Biochemist: We have two sequences in front of us, a target and a small three-helix binder.
The target is ribosome hibernation promotion factor, perhaps just one domain of it: MSVRVSGKHMEIGDSFRVRIGEQIEQAVTKYFDGGYSSQVTVEKSGSRFSADCKLHLDTGVVLQANGQANEPQSAFDAASERIEKRLRRYKRKLKDHHNGNGQNSTEVAYRVMDSVPFEDEEVPDDYAPTIVAETTKQLRTMSVANAVMALDMTDEPVLMFRSPGKDDLNIVYRRNDGNIGWIDAANIKA
The starting binder is this 64-residue chain: SSILEKAFEAFVNREGNKLDVLIALLAILKEFLEESTDEKQRKELREAIKDVEKQIKIEQKKQQ

Co-folded model of the target and the binder:
Amino acid sequence: MSVRVSGKHMEIGDSFRVRIGEQIEQAVTKYFDGGYSSQVTVEKSGSRFSADCKLHLDTGVVLQANGQANEPQSAFDAASERIEKRLRRYKRKLKDHHNGNGQNSTEVAYRVMDSVPFEDEEVPDDYAPTIVAETTKQLRTMSVANAVMALDMTDEPVLMFRSPGKDDLNIVYRRNDGNIGWIDAANIKA
Amino acid sequence: SSILEKAFEAFVNREGNKLDVLIALLAILKEFLEESTDEKQRKELREAIKDVEKQIKIEQKKQQ
């Protein structure tokens, strides 16, 4: 268990830090029986607070949510609630090696290919807007199905990634109608 | 390349808001459309551009 809590433009009190850790552990262990780490940042901006909660599961999956409120606890509660809903959704897909993967009932909307697990790679802020250290060579390689799931676990509007076995750029994005769109940029010169 | 550098700037900004990311995505999609020669791909890009333009308008109203 590893929960890091940071403040931006504010101090995080000991009782608040403990409460954040307990809430995250309670939410995670309800749905997931493996190792995890979490990074929580609470930021004060004028009279408003935002909480960004990132959860890294030992399966390689990252969940992320942001919450905003007029009080720091309320901002975190909003983010935490969304994380828990995403954990519940992930558990359905993760129940998995004991029950098999079963048919993905939402595949029509996502064009699902395979299950999620990634090789272990330390990438800070994976599901904030895609972080490219130098060039697109640093983009994560994943299937479209995994990219759709990864996007769905965050509040981000878009995810860029590379196809397995090819050097093709891909984009999945959240459409206004609630579906996920996929742009295959194959054969587009960068 | 310049397309990838634009994507880097738009998506690596950890403090960027949704509107900024959508504007960057729109710019990238338009660049892709200018370079694309595949009609199926071009059709998908035009649909994505339309959708992202709608999202930008909605997001702009929320910030007003």
Where on the target does the binder sit?

Structural biologist: On a sheet edge and the loops around it. Val158, Met160, Ile171, Tyr173 and Ile183 of the target form a greasy surface, with Leu169 and Ile188 in nearby loops. Around it are charged residues, including Glu156, Arg175 and Asp184. The starting binder lays Phe11, Leu25 and Phe32 on the greasy part, while its Asp51 and Gln55 hydrogen-bond to target backbone near Asn176. Everything we discuss, shapes and outcomes alike, is computed from predicted structures and scored at the interface; none of it is measured.

Biochemist: The first step is K18Y + F32L, both on helix 2. Is this variant a weaker or stronger partner for the target?

Structural biologist: Stronger, by prediction, so it becomes the working design. Lys18 has no steady target contact, whereas Tyr18 rests on the target's Pro157. Phe32 covers Leu169, Ile171, Ile183, Ala185 and Ile188; Leu32 keeps only Leu169, Ala185 and Ile188. The binder also shifts its pose. The new aromatic contact at Pro157 may help, but the two edits can't be separated.

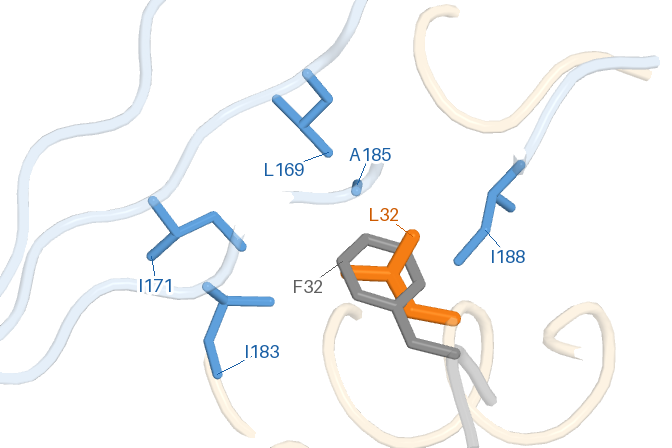
Close-up of F32L, with the old side chain in gray, the new one in orange and target residues Leu169, Ile171, Ile183, Ala185 and Ile188 in blue. Throughout, dashed lines are the polar contacts of just the one model drawn; a bond that most other predictions lack is treated as absent in the text.

Biochemist: Next comes R14E + S36T + L45M. I'm deciding whether to order it. Does it bind better or worse than the working design?

Structural biologist: Much worse, according to the models, so the working design stands. The binder can no longer be placed with confidence. Beforehand, loop residue Arg14 has no steady contact, Ser36 only grazes the target's Ile188, and Leu45 on helix 3 covers Ile183. Leu45 has the most to lose, yet methionine is also nonpolar, so the contacts don't explain so large a drop.

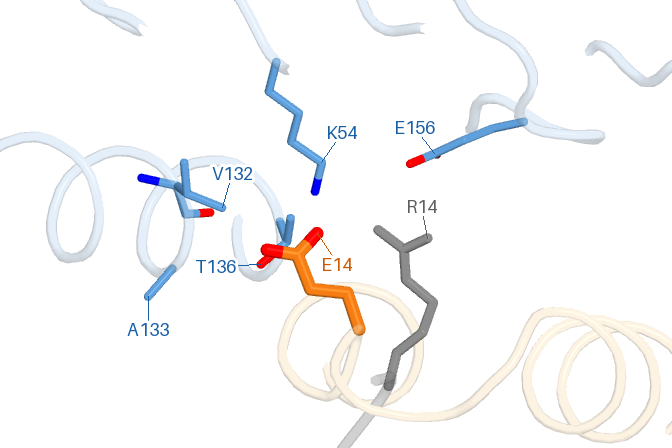
Close-up of R14E laid onto the earlier design's pose, with target residues Lys54, Val132, Ala133, Thr136 and Glu156.

Biochemist: Evaluate the effect of S36Y + Q41E + E44A on the affinity of the binder for the target.

Structural biologist: Predicted affinity falls sharply, and the edits are not kept. Gln41, on helix 3, hydrogen-bonds to the backbone of the target's Asp184 and Ala186 and lies against Ile188. Ser36 and Glu44 make only glancing contacts. With all three changed, no reliable placement remains. Glu41 would bring a negative charge close to Asp184, a plausible source of trouble, though the bulkier Tyr36 could matter too.

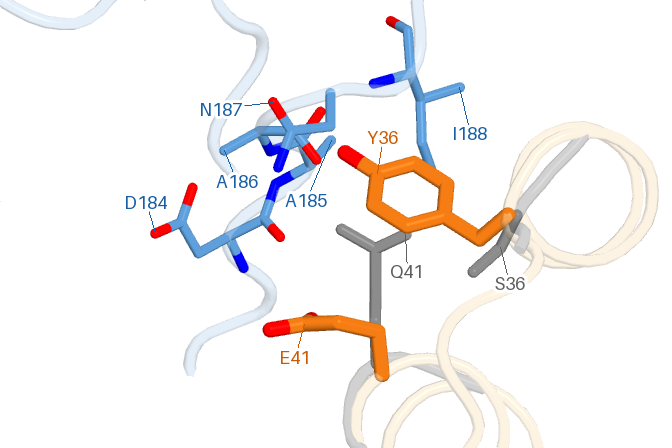
Close-up of Q41E and S36Y laid onto the earlier design's pose, with target residues Asp184, Ala185, Ala186, Asn187 and Ile188.

Biochemist: I'm tempted to drop I3G + R14T + L32A from the panel. Would that mean missing a better binder?

Structural biologist: No, drop it; predicted binding declines severely, and the working design is unchanged. Leu32 sits against Leu169, Ala185 and Ile188 of the target, Ile3 brushes Leu169 and Ile188, and Arg14 touches nothing steadily. The variant has no dependable pose. Alanine and glycine offer far less greasy surface than the residues they replace, which may be the reason, but the edits came together.

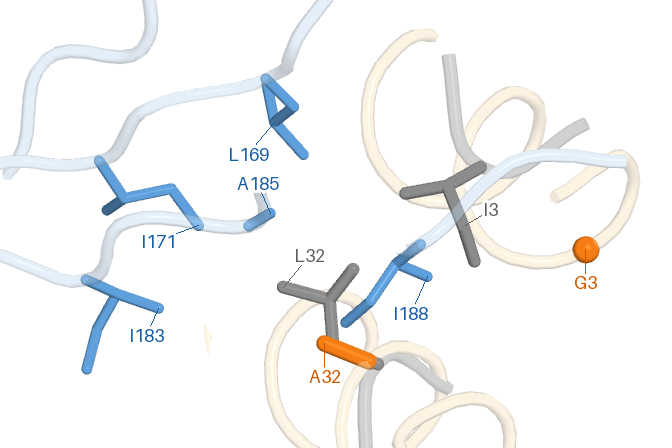
Close-up of L32A and I3G laid onto the earlier design's pose, with target residues Leu169, Ile171, Ile183, Ala185 and Ile188.

Biochemist: How would L32N + D51S change the binder's engagement with the target?

Structural biologist: It weakens engagement greatly in the predictions, so we go on without it. Leu32 has the greasy contacts just described. On helix 3, Asp51 lies against the target's Arg175 and Asn176 and hydrogen-bonds to the backbone of Asn176. After the edit the interface can't be modelled confidently. Asparagine is polar where the surroundings are largely greasy, and serine lacks the negative charge that suits Arg175. Either could be to blame.

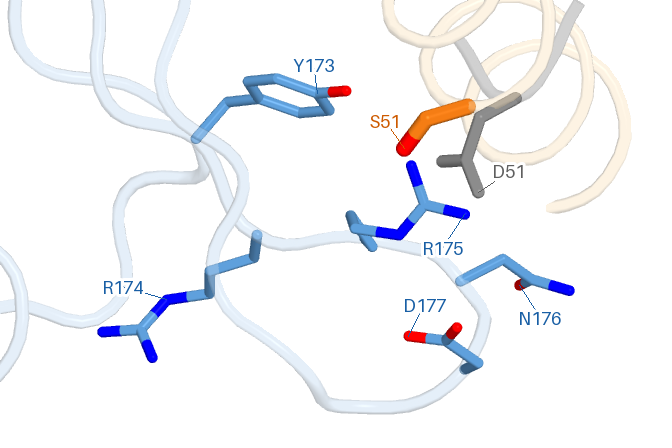
Close-up of D51S laid onto the earlier design's pose, with target residues Tyr173, Arg174, Arg175, Asn176 and Asp177.

Biochemist: Now F8Y + E47D. Is it a weaker or stronger partner?

Structural biologist: Stronger, the models suggest, and it is the new working design. On helix 1, Phe8 touches the target's Gln138 and Leu139, while Tyr8 touches Lys137 and Gln138. On helix 3, Glu47 has no steady contact, but Asp47 forms a salt bridge with Arg175. The pose shifts, and Gln41 trades its bond to the Ala186 backbone for one to Asn187. The new charge pair is a likely contributor, not a proven one.

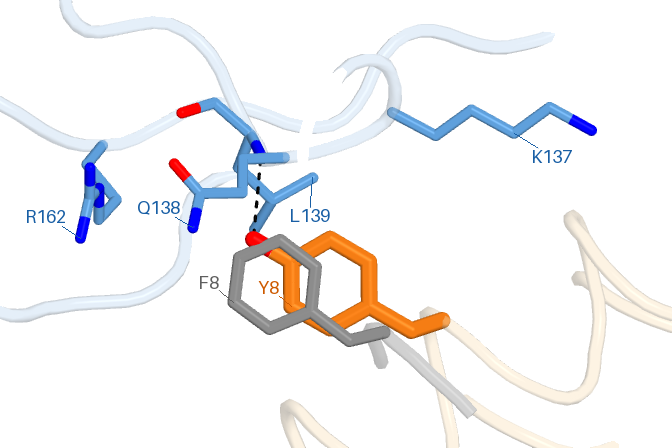
Close-up of F8Y, with target residues Lys137, Gln138, Leu139 and Arg162.

Biochemist: Suppose I'm considering F11L + L45F for an order. Better or worse than the working design?

Structural biologist: Worse, and by a wide margin in the predictions; we leave it behind. Phe11 covers the target's Val158 and Met160, but Leu11 reaches only Met160. Phe45 keeps Ile183 and adds Asp184 and Ile188. Elsewhere, Leu29 gains Ile183 while Ile28 loses Met160 and Glu35 loses Ile188. This time there is a pose to inspect, and its mixture of gains and losses doesn't account for so big a drop.

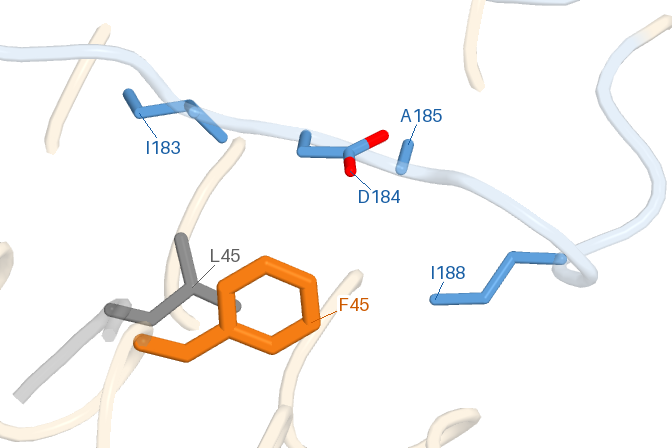
Close-up of L45F, with target residues Ile183, Asp184, Ala185 and Ile188.

Biochemist: What does V21K + Q41L + E44I do to the affinity of the binder for the target?

Structural biologist: Predicted affinity increases, and the working design now carries all three edits. Val21 rests on the target's Pro157; Lys21 keeps that contact and adds a salt bridge with Glu156. Leu41 gives up Gln41's hydrogen bonds to Asn187 and the Asp184 backbone but stays against Ile188. Ile44, like Glu44, only skims Ile183. Tyr8 also gains a hydrogen bond to the backbone of Thr136. Lysine's charge suits Glu156, which may be part of the gain.

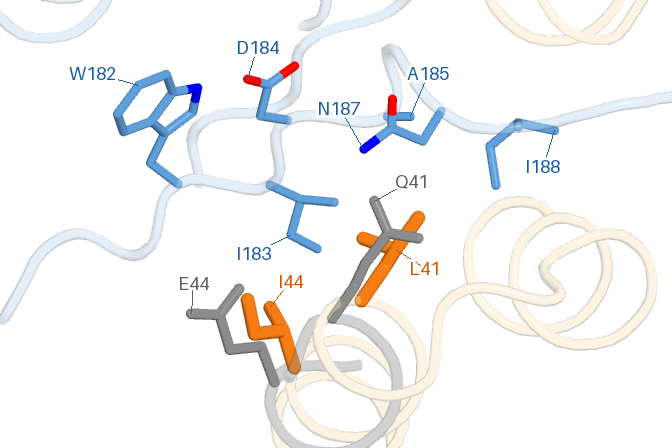
Close-up of Q41L and E44I, with target residues Trp182, Ile183, Asp184, Ala185, Asn187 and Ile188.

Biochemist: Should L25F + K43I + I58E stay on the panel, or would dropping it cost us a better binder?

Structural biologist: You can drop it; it is predicted to bind about the same, so the working design stays. Leu25, in the middle of helix 2, covers the target's Val158, Ile171 and Tyr173, and Phe25 adds Met160. Residue 43 touches nothing steadily either way, and residue 58 only grazes Asn176. Lys54 gains Asn176 while Val52 loses Tyr173. Both side chains at 25 are greasy, which fits the small effect.

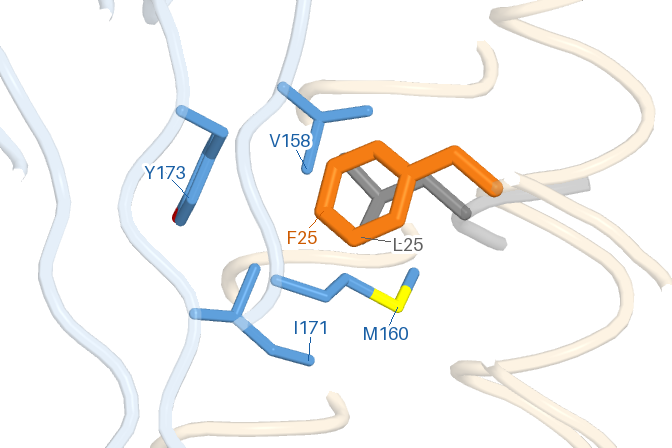
Close-up of L25F, with target residues Val158, Met160, Ile171 and Tyr173.

Biochemist: How would L32F + D51T alter engagement with the target?

Structural biologist: It is expected to weaken it badly, so neither edit is adopted. Leu32 now contacts Leu169 and Ile188. Asp51 has a salt bridge with the target's Arg175 as well as its hydrogen bond to the Asn176 backbone. The variant yields no trustworthy pose. The starting binder carried Phe32 with a modelled interface, so losing the charge at 51 looks the more suspect change, though that remains an inference.

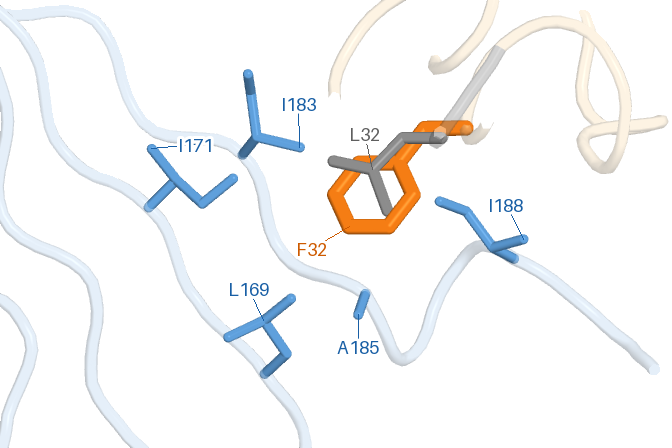
Close-up of L32F, with target residues Leu169, Ile171, Ile183, Ala185 and Ile188.

Biochemist: Then F11I + L25F. Weaker or stronger?

Structural biologist: Apparently neither, on the computed evidence, and the working design is retained. Ile11 still covers the target's Val158 and Met160, and Phe25 still covers Val158, Ile171 and Tyr173. The pose moves, though: Tyr8 gains Met160 but loses its bond to the Thr136 backbone, and Leu4 and Ala7 both leave Leu169. Swapping one greasy side chain for another at these two positions seems tolerable.

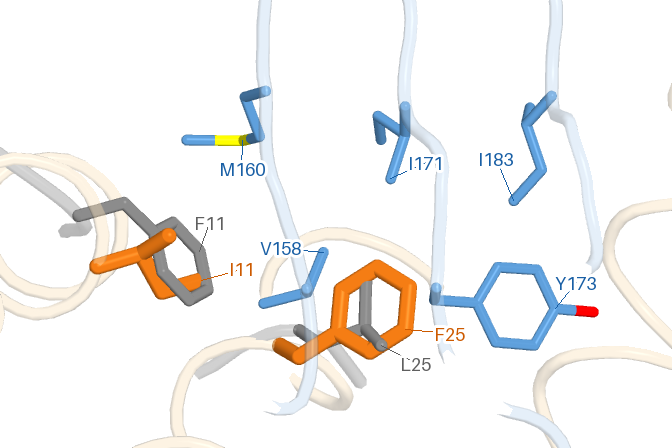
Close-up of L25F and F11I, with target residues Val158, Met160, Ile171, Tyr173 and Ile183.

Biochemist: Would you expect L25A + A48E to bind better or worse than the working design?

Structural biologist: Far worse, by prediction, and it goes no further. Leu25 has its three greasy partners, and Ala48 on helix 3 sits against the target's Tyr173. With both changed, the placement becomes unreliable. Ala25 is much smaller than leucine, and Glu48 brings bulk and charge to a spot held by a small side chain. Either could do the damage.

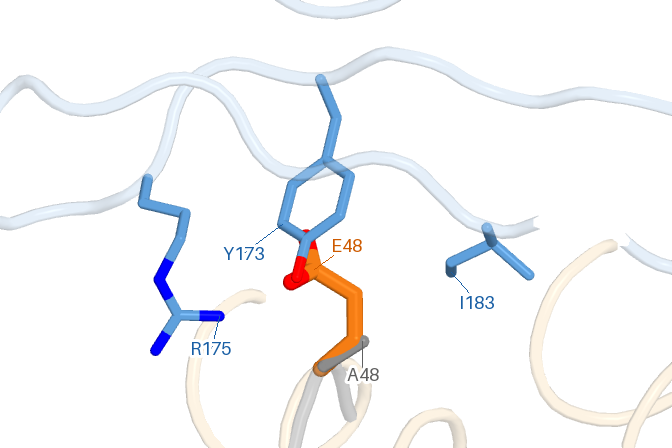
Close-up of A48E laid onto the earlier design's pose, with target residues Tyr173, Arg175 and Ile183.

Biochemist: Evaluate E9D + D38Q + Q55L for its effect on affinity.

Structural biologist: No discernible effect is predicted, so nothing is carried forward. Residue 9 has no steady contact before or after. Gln38 gains a hydrogen bond to the backbone of the target's Asn187. Leu55 loses Gln55's bond to the Arg174 backbone but touches Arg175 and Asn176. Thr37 gains a bond to the Ala190 backbone, while Asp51 loses its salt bridge and Ala7 loses Leu169. Gains and losses may simply offset each other.

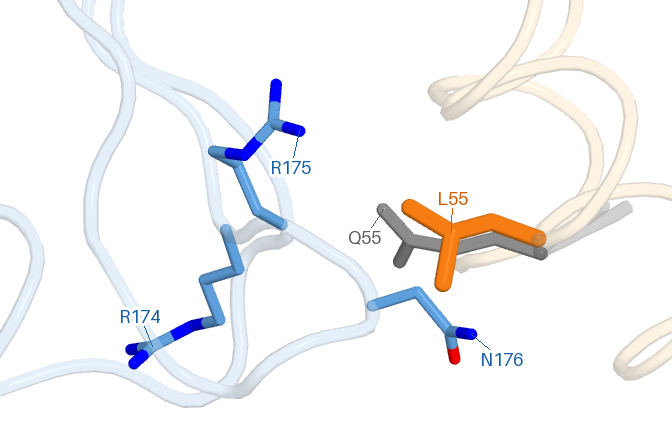
Close-up of Q55L, with target residues Arg174, Arg175 and Asn176.

Biochemist: I could also leave out E15S + D51A. Would I regret it?

Structural biologist: No, leave it out; predicted binding drops heavily, and the working design holds. Glu15 is in a loop with no steady target contact, whereas Asp51 has both the Arg175 salt bridge and the Asn176 backbone bond. The modelled complex loses its confident pose. Alanine can supply neither interaction, so position 51 is the likelier cause, although Glu15 changed as well.

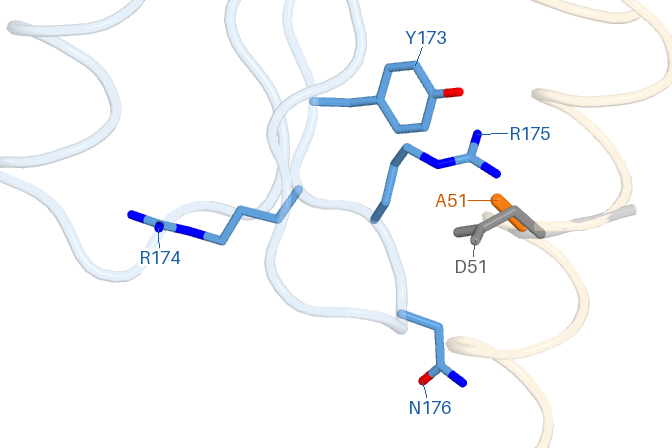
Close-up of D51A laid onto the earlier design's pose, with target residues Tyr173, Arg174, Arg175 and Asn176.

Biochemist: What would K21I + A48V do to the binder's engagement?

Structural biologist: Weaken it strongly, the predictions say, so both edits are set aside. Lys21 pairs with the target's Glu156 and touches Pro157; isoleucine can't form that salt bridge. Ala48 lies on Tyr173, where valine is bulkier. No firm placement survives. Since an earlier working design managed with nonpolar Val21, suspicion leans towards position 48, without proof.

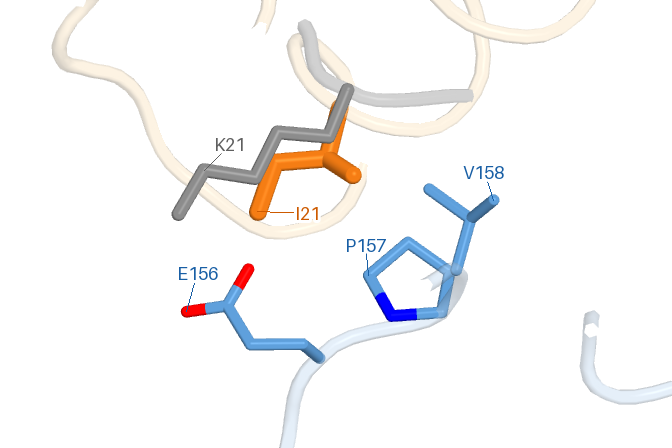
Close-up of K21I laid onto the earlier design's pose, with target residues Glu156, Pro157 and Val158.

Biochemist: And L32K + I44V: a stronger or a weaker partner?

Structural biologist: Much weaker, it appears from the models, and the working design is kept. Leu32 contacts Leu169 and Ile188 of the target, while Ile44 merely skims Ile183. The variant can't be docked with any certainty. A lysine charge is a poor match for those greasy neighbors, which probably matters more than trimming Ile44 to valine.

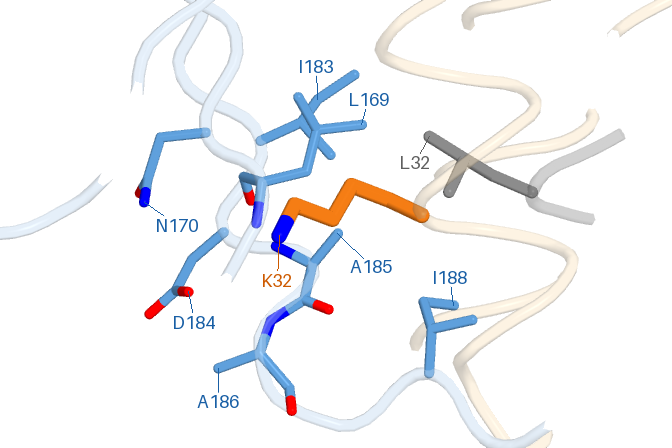
Close-up of L32K laid onto the earlier design's pose, with target residues Leu169, Asn170, Ile183, Asp184, Ala185, Ala186 and Ile188.

Biochemist: If I ordered L22V + D51I, would it beat the working design?

Structural biologist: No, it is predicted to bind far worse, and it isn't taken up. Leu22 rests on the target's Pro157, and valine is slightly smaller but still greasy. Asp51 has its salt bridge and backbone bond near Asn176, and isoleucine can replace neither. Again the pose is lost. The change at 51 looks more disruptive, though this pair doesn't isolate it.

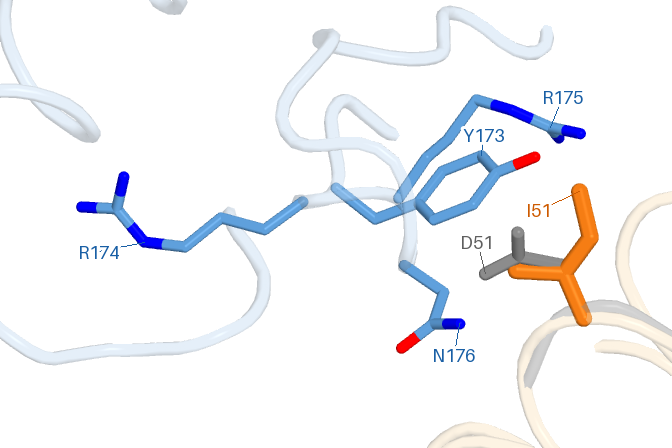
Close-up of D51I laid onto the earlier design's pose, with target residues Tyr173, Arg174, Arg175 and Asn176.

Biochemist: Take L4I + L25F + L41Q. What happens to affinity?

Structural biologist: It is predicted to stay about the same, so the working design is unchanged. Leu4 touches the target's Asp167, Asp168 and Leu169; Ile4 moves to Arg162 and Ala190. Phe25 adds Met160 to leucine's contacts. Gln41 recovers hydrogen bonds to the backbone of Asp184 and Ala186 and stays on Ile188, while Val52 loses Tyr173. Position 41 seems to accept either a greasy or a neutral polar side chain.

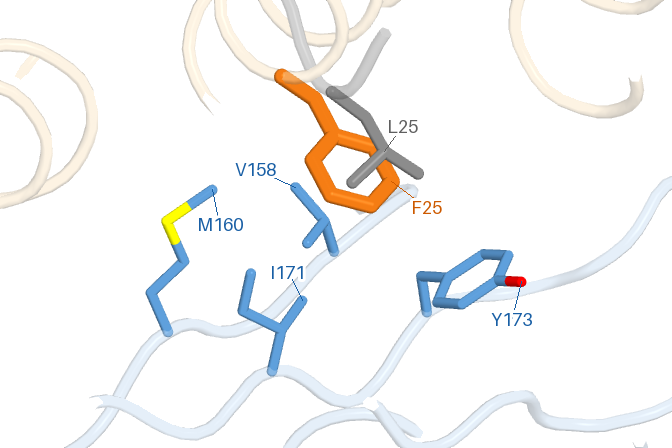
Close-up of L25F, with target residues Val158, Met160, Ile171 and Tyr173.

Biochemist: So which design comes out on top, and how does it differ from the start?

Structural biologist: The one carrying F8Y, K18Y, V21K, F32L, Q41L, E44I and E47D. It is predicted to be a far better binder than the starting chain, with a confidently modelled interface.
Its sequence is: SSILEKAYEAFVNREGNYLDKLIALLAILKELLEESTDEKLRKILRDAIKDVEKQIKIEQKKQQ

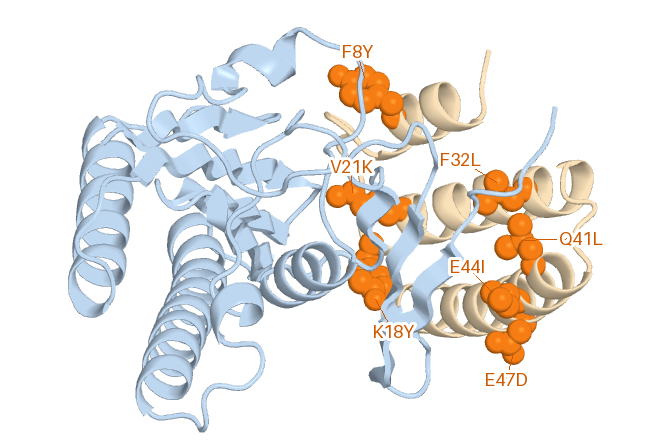
The whole final complex, with the target in pale blue, the binder in pale orange and the side chains that differ from the start as orange spheres.

Biochemist: What does this target want from a binder, then?

Structural biologist: The predictions favor a greasy center with well-placed charges around it. Binder positions 11 and 25 should stay greasy and fairly large: Phe or Ile at 11 and Leu or Phe at 25 all look workable, while Ala25 appeared only in a failure. Leucine is the safest choice at 32, since variants with Ala, Asn or Lys there all collapsed, though always alongside other edits. Keep Leu45 too; both replacements came with large losses.

At the rim, keep Asp51 facing Arg175 and Asn176. Ser, Thr, Ala and Ile each appeared in a badly weakened variant, and although none was tested alone, the pattern is consistent. Asp47 towards Arg175 and Lys21 towards Glu156 are sensible charge matches, and Tyr18 gives Pro157 an aromatic neighbor. Leave Ala48 small beside Tyr173. Position 41 takes Leu or Gln, but I'd avoid a negative charge there, so close to Asp184. Above all, avoid polar or shrunken side chains in the greasy center, and don't give up the acid at 51.